# Designing a minibinder against a YmaF family protein

The starting design is a helical minibinder of 80 residues that lies against strands and loops of a YmaF family protein from a Bacilli bacterium. All structures and binding effects here come from computation, not experiment.

Target: MMHNHEWIHFHCMEGLTSVDFGHRHSFRGRTDNAYDDEDHVHYFSIYTSFNEGHSHLVYGYTSKPIYLPDGRHYHLFSGRTSEDGRNCHCHEYRGATSIGYPY

Starting binder: SKKEYRILLSQAAELYIQMMNIPDKEKEKIADEFMELIMNNDPSDEKFYEKLKKVYKKMKKYIKKNPEKFGAEALMLLSQ

Backbone model:
């Protein structure tokens, strides 16, 4: 069976931010597309839930692939949101993506 | 070898996922070490594999020391 080095795919992302300034946000979205090269990463840019009168942007790049025994992969992600809200604060986030889905 | 690296990385990532949401200062230090390693280091670097082994051992030790904070899945991962 042909290995799909040119496979264009994306991953789903979801999670909760840290609690800061008495609140937290949730996020749910997907990464941008990438080819399935051995050491690829995905860019992501996802708005959080709207809480306490604002939202934040969860953005950055994933880790390189974490391969499962069956050859499918996922990525880890970690970072700080954009600043927003009344006190110009940010939140931390971390998590694991889904496995890849063809685009 | 690449196969050994991928197996170790997958095993370490599974432990990290079990740990990542536990509110504990010792765990946060270990978890941050792992994430910094995988996000900022070149896997082709000869030292990367040695660093990964070290942080993997720290994660296993933490889970063994704090079994009440983990479920059966995490304890099963230790036996890999």

The binder's helix 1 runs from the target's Glu38 past Ile66, Tyr67, Tyr74 and Leu76 to Arg94, Gly95 and Ala96. Helix 2 also covers Leu76 and, with the following loop, reaches target residues 62 to 64. Each mutant is built on the best design so far, the incumbent, and compared with it. Edited residues always belong to the binder.

## Mutant 1

The edits p.Met39Leu, p.Asp42Ser and p.Pro43Gly alter the end of helix 2 and its loop. Met39 packs against target Thr62 and Ser63, while Pro43 rests on target Lys64 and Asp42 grazes it. The mutant ranks worse and has no reliable pose. Exchanging rigid proline for glycine may loosen the loop.

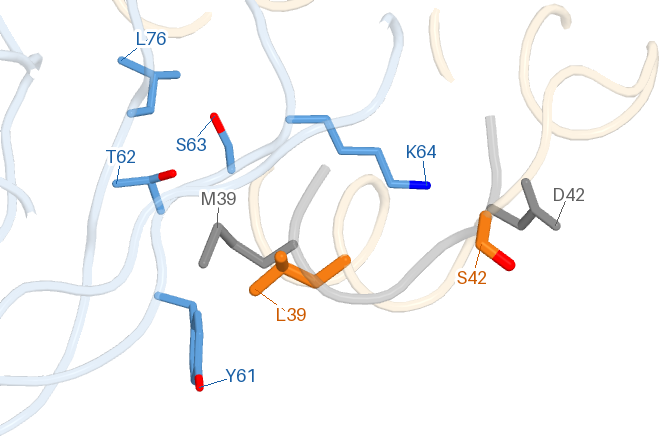
Edits p.Met39Leu and p.Asp42Ser near target Thr62, Ser63 and Lys64, overlaid on the incumbent's pose, with old side chains gray, new ones orange and target residues blue. Each close-up shows one of several predicted models, with close polar atoms joined by dashes; the text follows the consensus of the predictions, so the two can differ.

## Mutant 2

In helix 1, p.Tyr16Lys replaces a ring lying on target Leu76, and p.Met20Gln a side chain against target Arg94 and Gly95. Predicted binding is weaker, and the placement uncertain. Both replacements are more polar and probably pack less well.

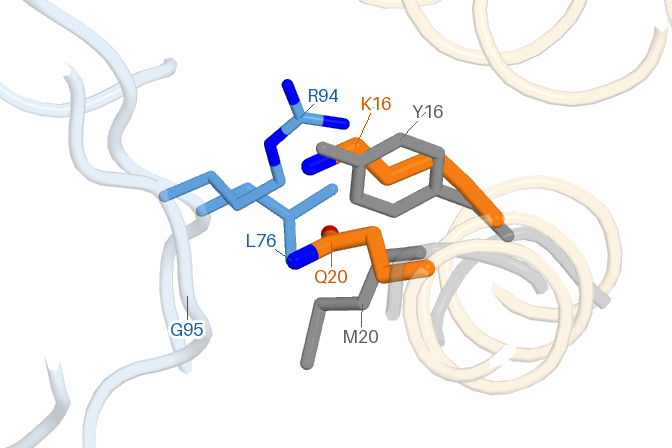
Edits p.Tyr16Lys and p.Met20Gln near target Leu76, Arg94 and Gly95, overlaid on the incumbent's pose.

## Mutant 3

Both p.Tyr16Trp and p.Met35Asn change residues touching target Leu76; Met35, in helix 2, also reaches target Phe77 and Ser78. The predicted effect is negative, with no dependable pose. Short, polar asparagine may leave this patch uncovered, or tryptophan may crowd it.

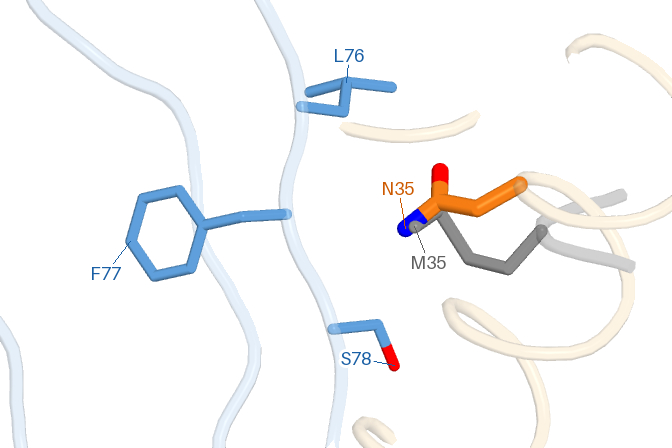
Edit p.Met35Asn near target Leu76, Phe77 and Ser78, overlaid on the incumbent's pose.

## Mutant 4

This mutant combines p.Arg6Glu, p.Ala13Leu and p.Met35Lys. Arg6 forms a salt bridge with target Glu38 and leans on Tyr67; Ala13 meets target Ile66, and Met35 covers target Leu76. It ranks worse and cannot be placed convincingly. Possible causes are an acid facing Glu38, crowding at Ile66 and a charge on Leu76.

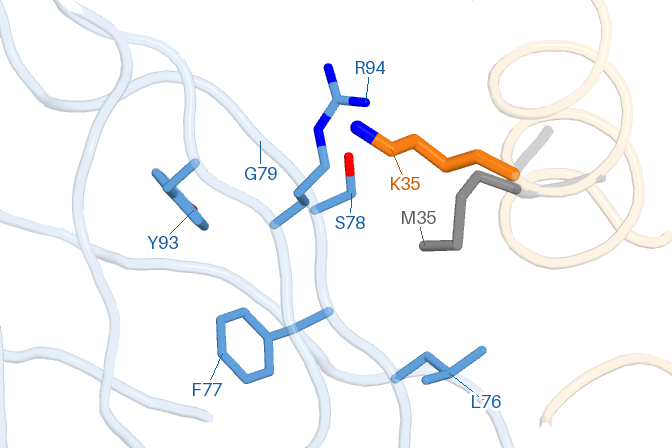
Edit p.Met35Lys near target Leu76, Phe77 and Arg94, overlaid on the incumbent's pose.

## Mutant 5

Edit p.Ile17Trp enlarges a residue set among target Tyr74, Leu76 and Ala96, and p.Ile38Trp enlarges another on Leu76. The pair is predicted to weaken binding, and no clear pose emerges. Two large rings may not fit here.

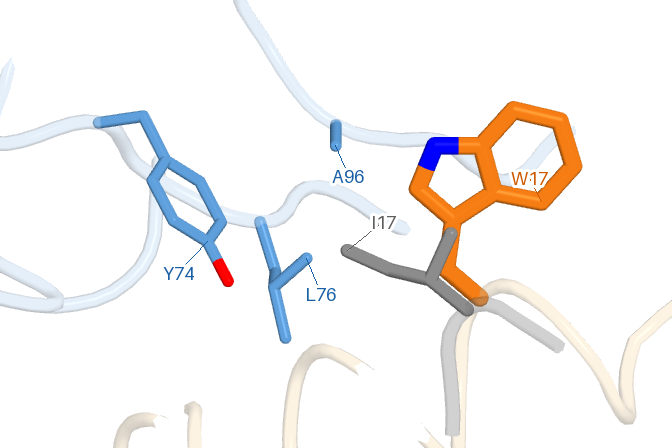
Edit p.Ile17Trp near target Tyr74, Leu76 and Ala96, overlaid on the incumbent's pose.

## Mutant 6

With p.Arg6Trp, the partner of target Glu38 goes, while p.Ile17Met replaces the branched side chain by target Tyr74, Leu76 and Ala96. Predicted binding is weaker and the pose doubtful. Tryptophan cannot form a salt bridge, and flexible methionine may fit less snugly.

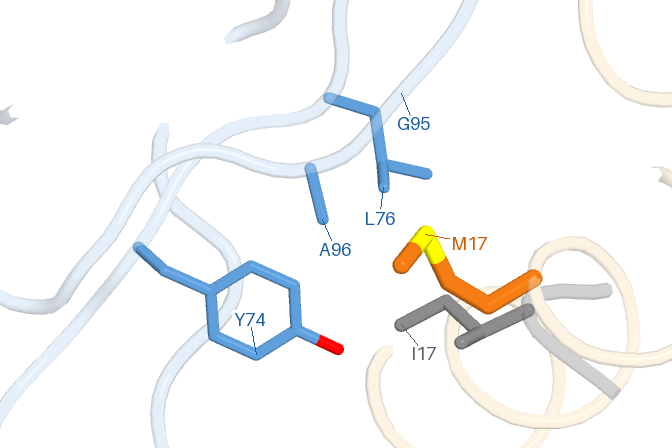
Edit p.Ile17Met near target Tyr74, Leu76 and Ala96, overlaid on the incumbent's pose.

## Mutant 7

In helix 2, p.Phe34Glu replaces a ring on target Leu76, and p.Met39Tyr the contact with target Thr62 and Ser63. The mutant ranks worse, without a trustworthy pose. Burying an acid against leucine is a plausible cost, though the tyrosine may share the blame.

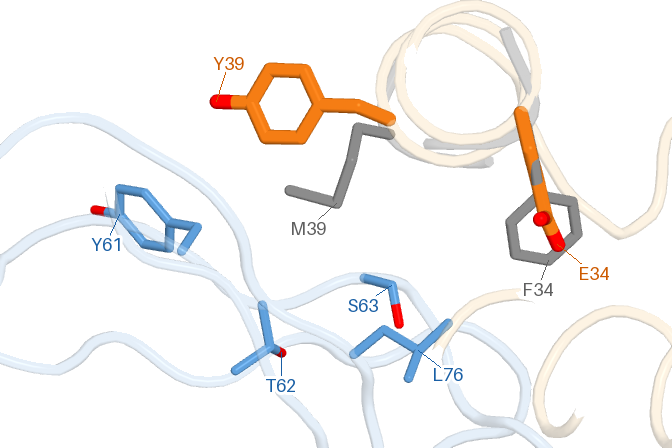
Edits p.Phe34Glu and p.Met39Tyr near target Thr62, Ser63 and Leu76, overlaid on the incumbent's pose.

## Mutant 8

Edits p.Asp42Glu and p.Pro43Asp change the loop residues that brush and pack against target Lys64, respectively. Their predicted effect is negative, and the placement is unresolved. Acids might complement a lysine, but perhaps the loop's shape matters more.

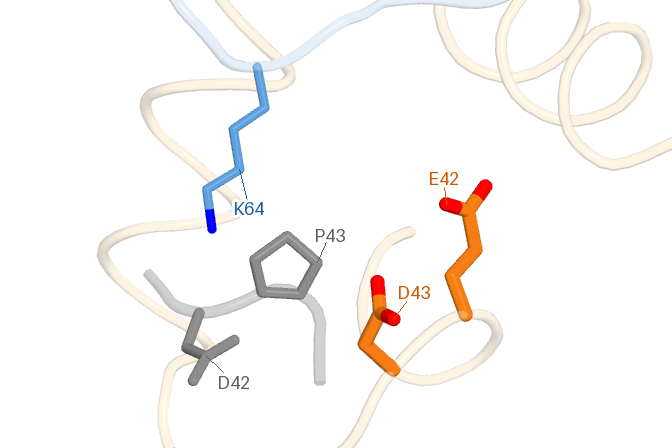
Edits p.Asp42Glu and p.Pro43Asp near target Lys64, overlaid on the incumbent's pose.

## Mutant 9

The edits are p.Lys2Glu, p.Met20Gln and p.Lys27Tyr. Lys2 pairs with target Glu38, Met20 lies on target Arg94 and Gly95, and Lys27 sits near Arg94's like charge. Predicted binding is weaker, with no credible pose. New repulsion at Glu38 or poorer packing could outweigh any relief at Arg94.

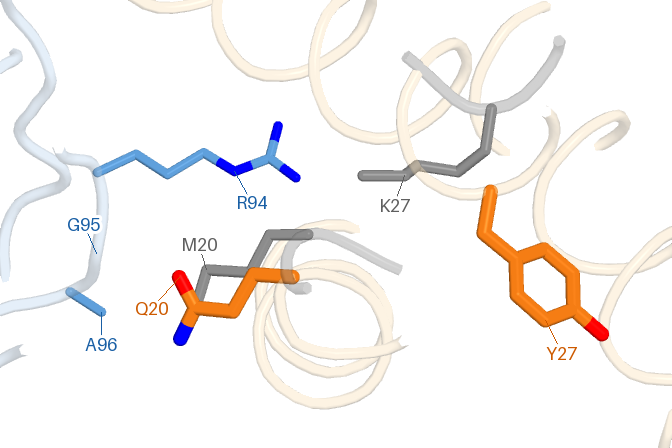
Edits p.Met20Gln and p.Lys27Tyr near target Arg94, Gly95 and Ala96.

## Mutant 10

Edits p.Asn21Tyr, in the loop after helix 1, and p.Leu75Met, in helix 4, change residues with no consistent target contact. The mutant ranks better and becomes the incumbent. Tyr21 packs on target Arg94 and hydrogen-bonds to its backbone, while Met75 stays off the interface. The tyrosine is the likelier contributor, though it is not tested alone.

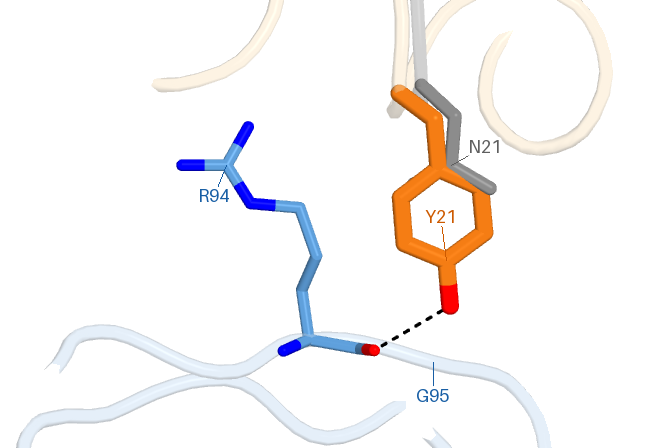
Edit p.Asn21Tyr near target Arg94 and Gly95.

## Mutant 11

Next come p.Ile17Leu, p.Met35Phe and p.Pro43Phe. Ile17 touches target Tyr74, Leu76 and Ala96; Met35 now rests on target Leu76, and Pro43 on target Lys64. The predicted effect is negative. Phe35 adds target Phe77 and Ser78, and Phe43 keeps Lys64, but Leu17 misses Tyr74 and binder Met20 loses a backbone hydrogen bond to target Arg94. Better designs later lack both contacts too, so the cause is unclear.

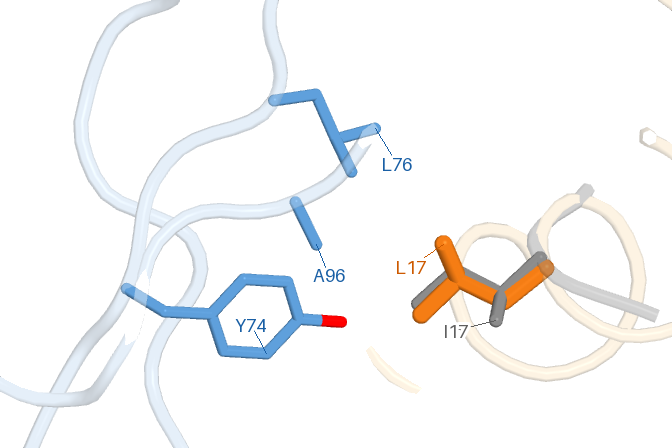
Edit p.Ile17Leu near target Tyr74, Leu76 and Ala96.

## Mutant 12

Edits p.Ala31Leu, p.Ile38Ala and p.Asn41Gly reshape helix 2 and its loop. Ala31 has no regular target partner, Ile38 lies on target Leu76, and Asn41 skims target Lys64. Predicted binding is stronger, and all three carry forward.

Leu31 packs against target Arg94, while Ala38 and Gly41 hydrogen-bond to target Lys64 through their backbones. Smaller side chains may let the main chain approach. Arg94 gains a hydrogen bond from binder Tyr16 and a salt bridge with binder Asp32, although its hydrogen bonds with Met20 and Tyr21 disappear.

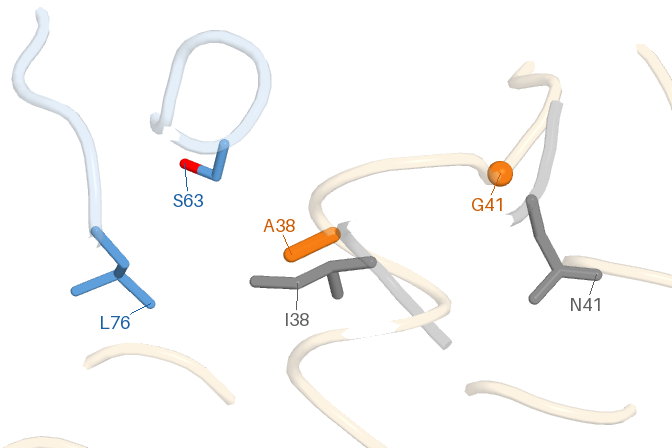
Edits p.Ile38Ala and p.Asn41Gly near target Ser63 and Leu76.

## Mutant 13

Here the edits are p.Ser10Ala, p.Glu28Ile and p.Leu31Phe. Ser10 hydrogen-bonds to the backbone of target Tyr67, while Glu28 forms a salt bridge with target Arg94 and Leu31 packs on it. The mutant ranks worse. Ala10 makes only glancing contact, Ile28 none that lasts, and Phe31 stays on Arg94. Binder Asp32 also loses its bridge, so leaving Arg94 without either acid may be the cost.

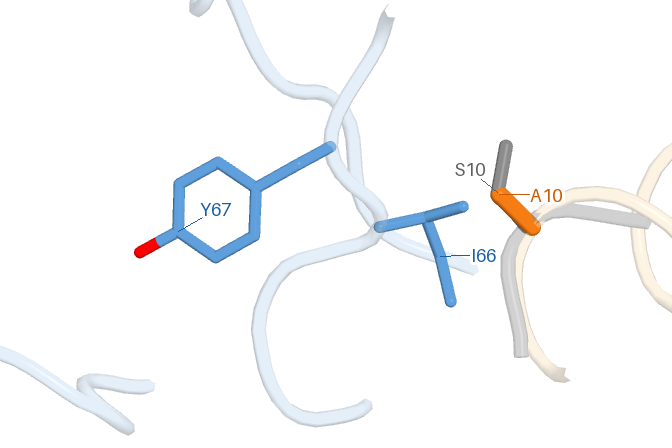
Edit p.Ser10Ala near target Ile66 and Tyr67.

## Mutant 14

Edit p.Ser10Asp changes the residue bonded to target Tyr67's backbone, and p.Pro43Gln one now just brushing target Asp39. Predicted binding is far weaker. Asp10 retains the bond and packs on Tyr67, and Gln43 hydrogen-bonds to Asp39. However, the binder loses Arg6's salt bridge to target Glu38 and Tyr16's hydrogen bond to target Arg94. Helix 1 may have shifted, but the contacts hardly explain so large a drop.

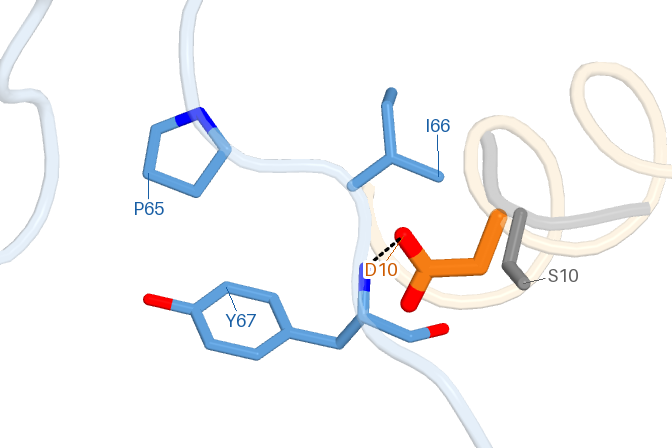
Edit p.Ser10Asp near target Pro65, Ile66 and Tyr67.

## Mutant 15

Two edits preserve charge but alter length: p.Glu14Asp, lightly touching target Tyr74, and p.Asp32Glu, bridging to target Arg94. Together they are predicted to weaken binding. Asp14 still grazes Tyr74, but Glu32 loses the bridge. Binder Tyr16's bond to Arg94 also goes, as does Met35's packing on target Ser63 and Phe77. The geometry around Arg94 seems to matter as well as the charge.

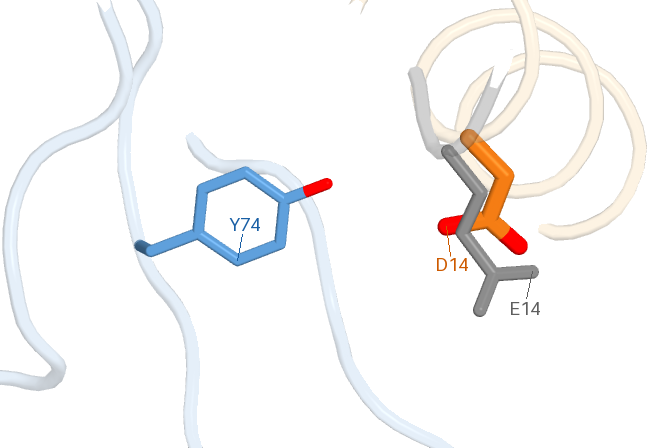
Edit p.Glu14Asp near target Tyr74.

## Mutant 16

With p.Ser10His and p.Glu28Ser, the partners of target Tyr67's backbone and target Arg94 change again. The mutant ranks better, and both edits are kept. His10 packs on and hydrogen-bonds to target Tyr74, which now meets binder Ala13 in place of Ile17. Ser28 only brushes Arg94, but binder Asp32 keeps its bridge and Tyr16 adds packing there. Histidine's polar ring probably suits Tyr74, although neither edit is isolated.

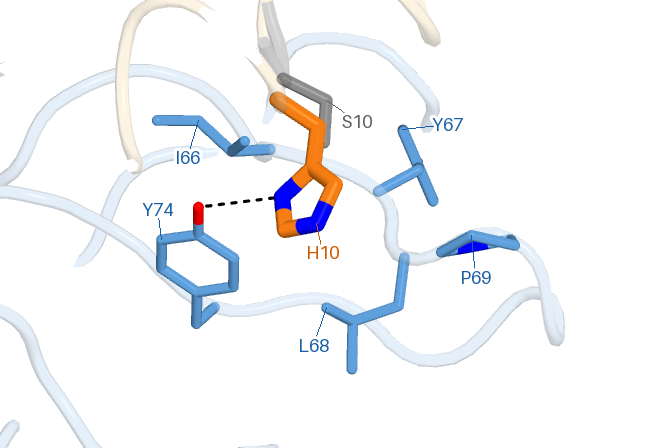
Edit p.Ser10His near target Ile66, Tyr67 and Tyr74.

## What the target wants

Mutant 16 is the best design overall, ranking far better than the start with a confidently predicted interface. It carries p.Ser10His, p.Asn21Tyr, p.Glu28Ser, p.Ala31Leu, p.Ile38Ala, p.Asn41Gly and p.Leu75Met.

Final binder: SKKEYRILLHQAAELYIQMMYIPDKEKSKILDEFMELAMNGDPSDEKFYEKLKKVYKKMKKYIKKNPEKFGAEAMMLLSQ

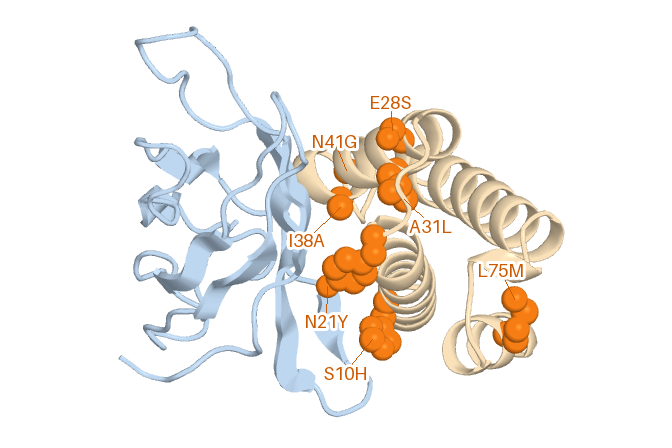
The final complex, with the target pale blue, the binder pale orange and side chains that differ from the start as orange spheres.

Because every mutant combines edits, lessons about single positions remain inferences. The predictions favor covering target Leu76 with binder Tyr16, Phe34 and Met35, and meeting target Ile66 and Ala96 with nonpolar Leu9, Ala13 and Ile17. They favor surrounding target Arg94 with packing from Tyr16, Met20 and Leu31, plus a short acid at position 32. Histidine at 10 suits target Tyr74, small residues at 38 and 41 accompany backbone bonds to target Lys64, and a positive charge at 2 complements target Glu38.

The predictions disfavor acids at binder positions 2, 6 and 10, charged or small polar residues over target Leu76, paired tryptophans at 17 and 38, and lengthening Asp32. Every mutant that replaces binder Pro43 also ranks worse, so it is best retained.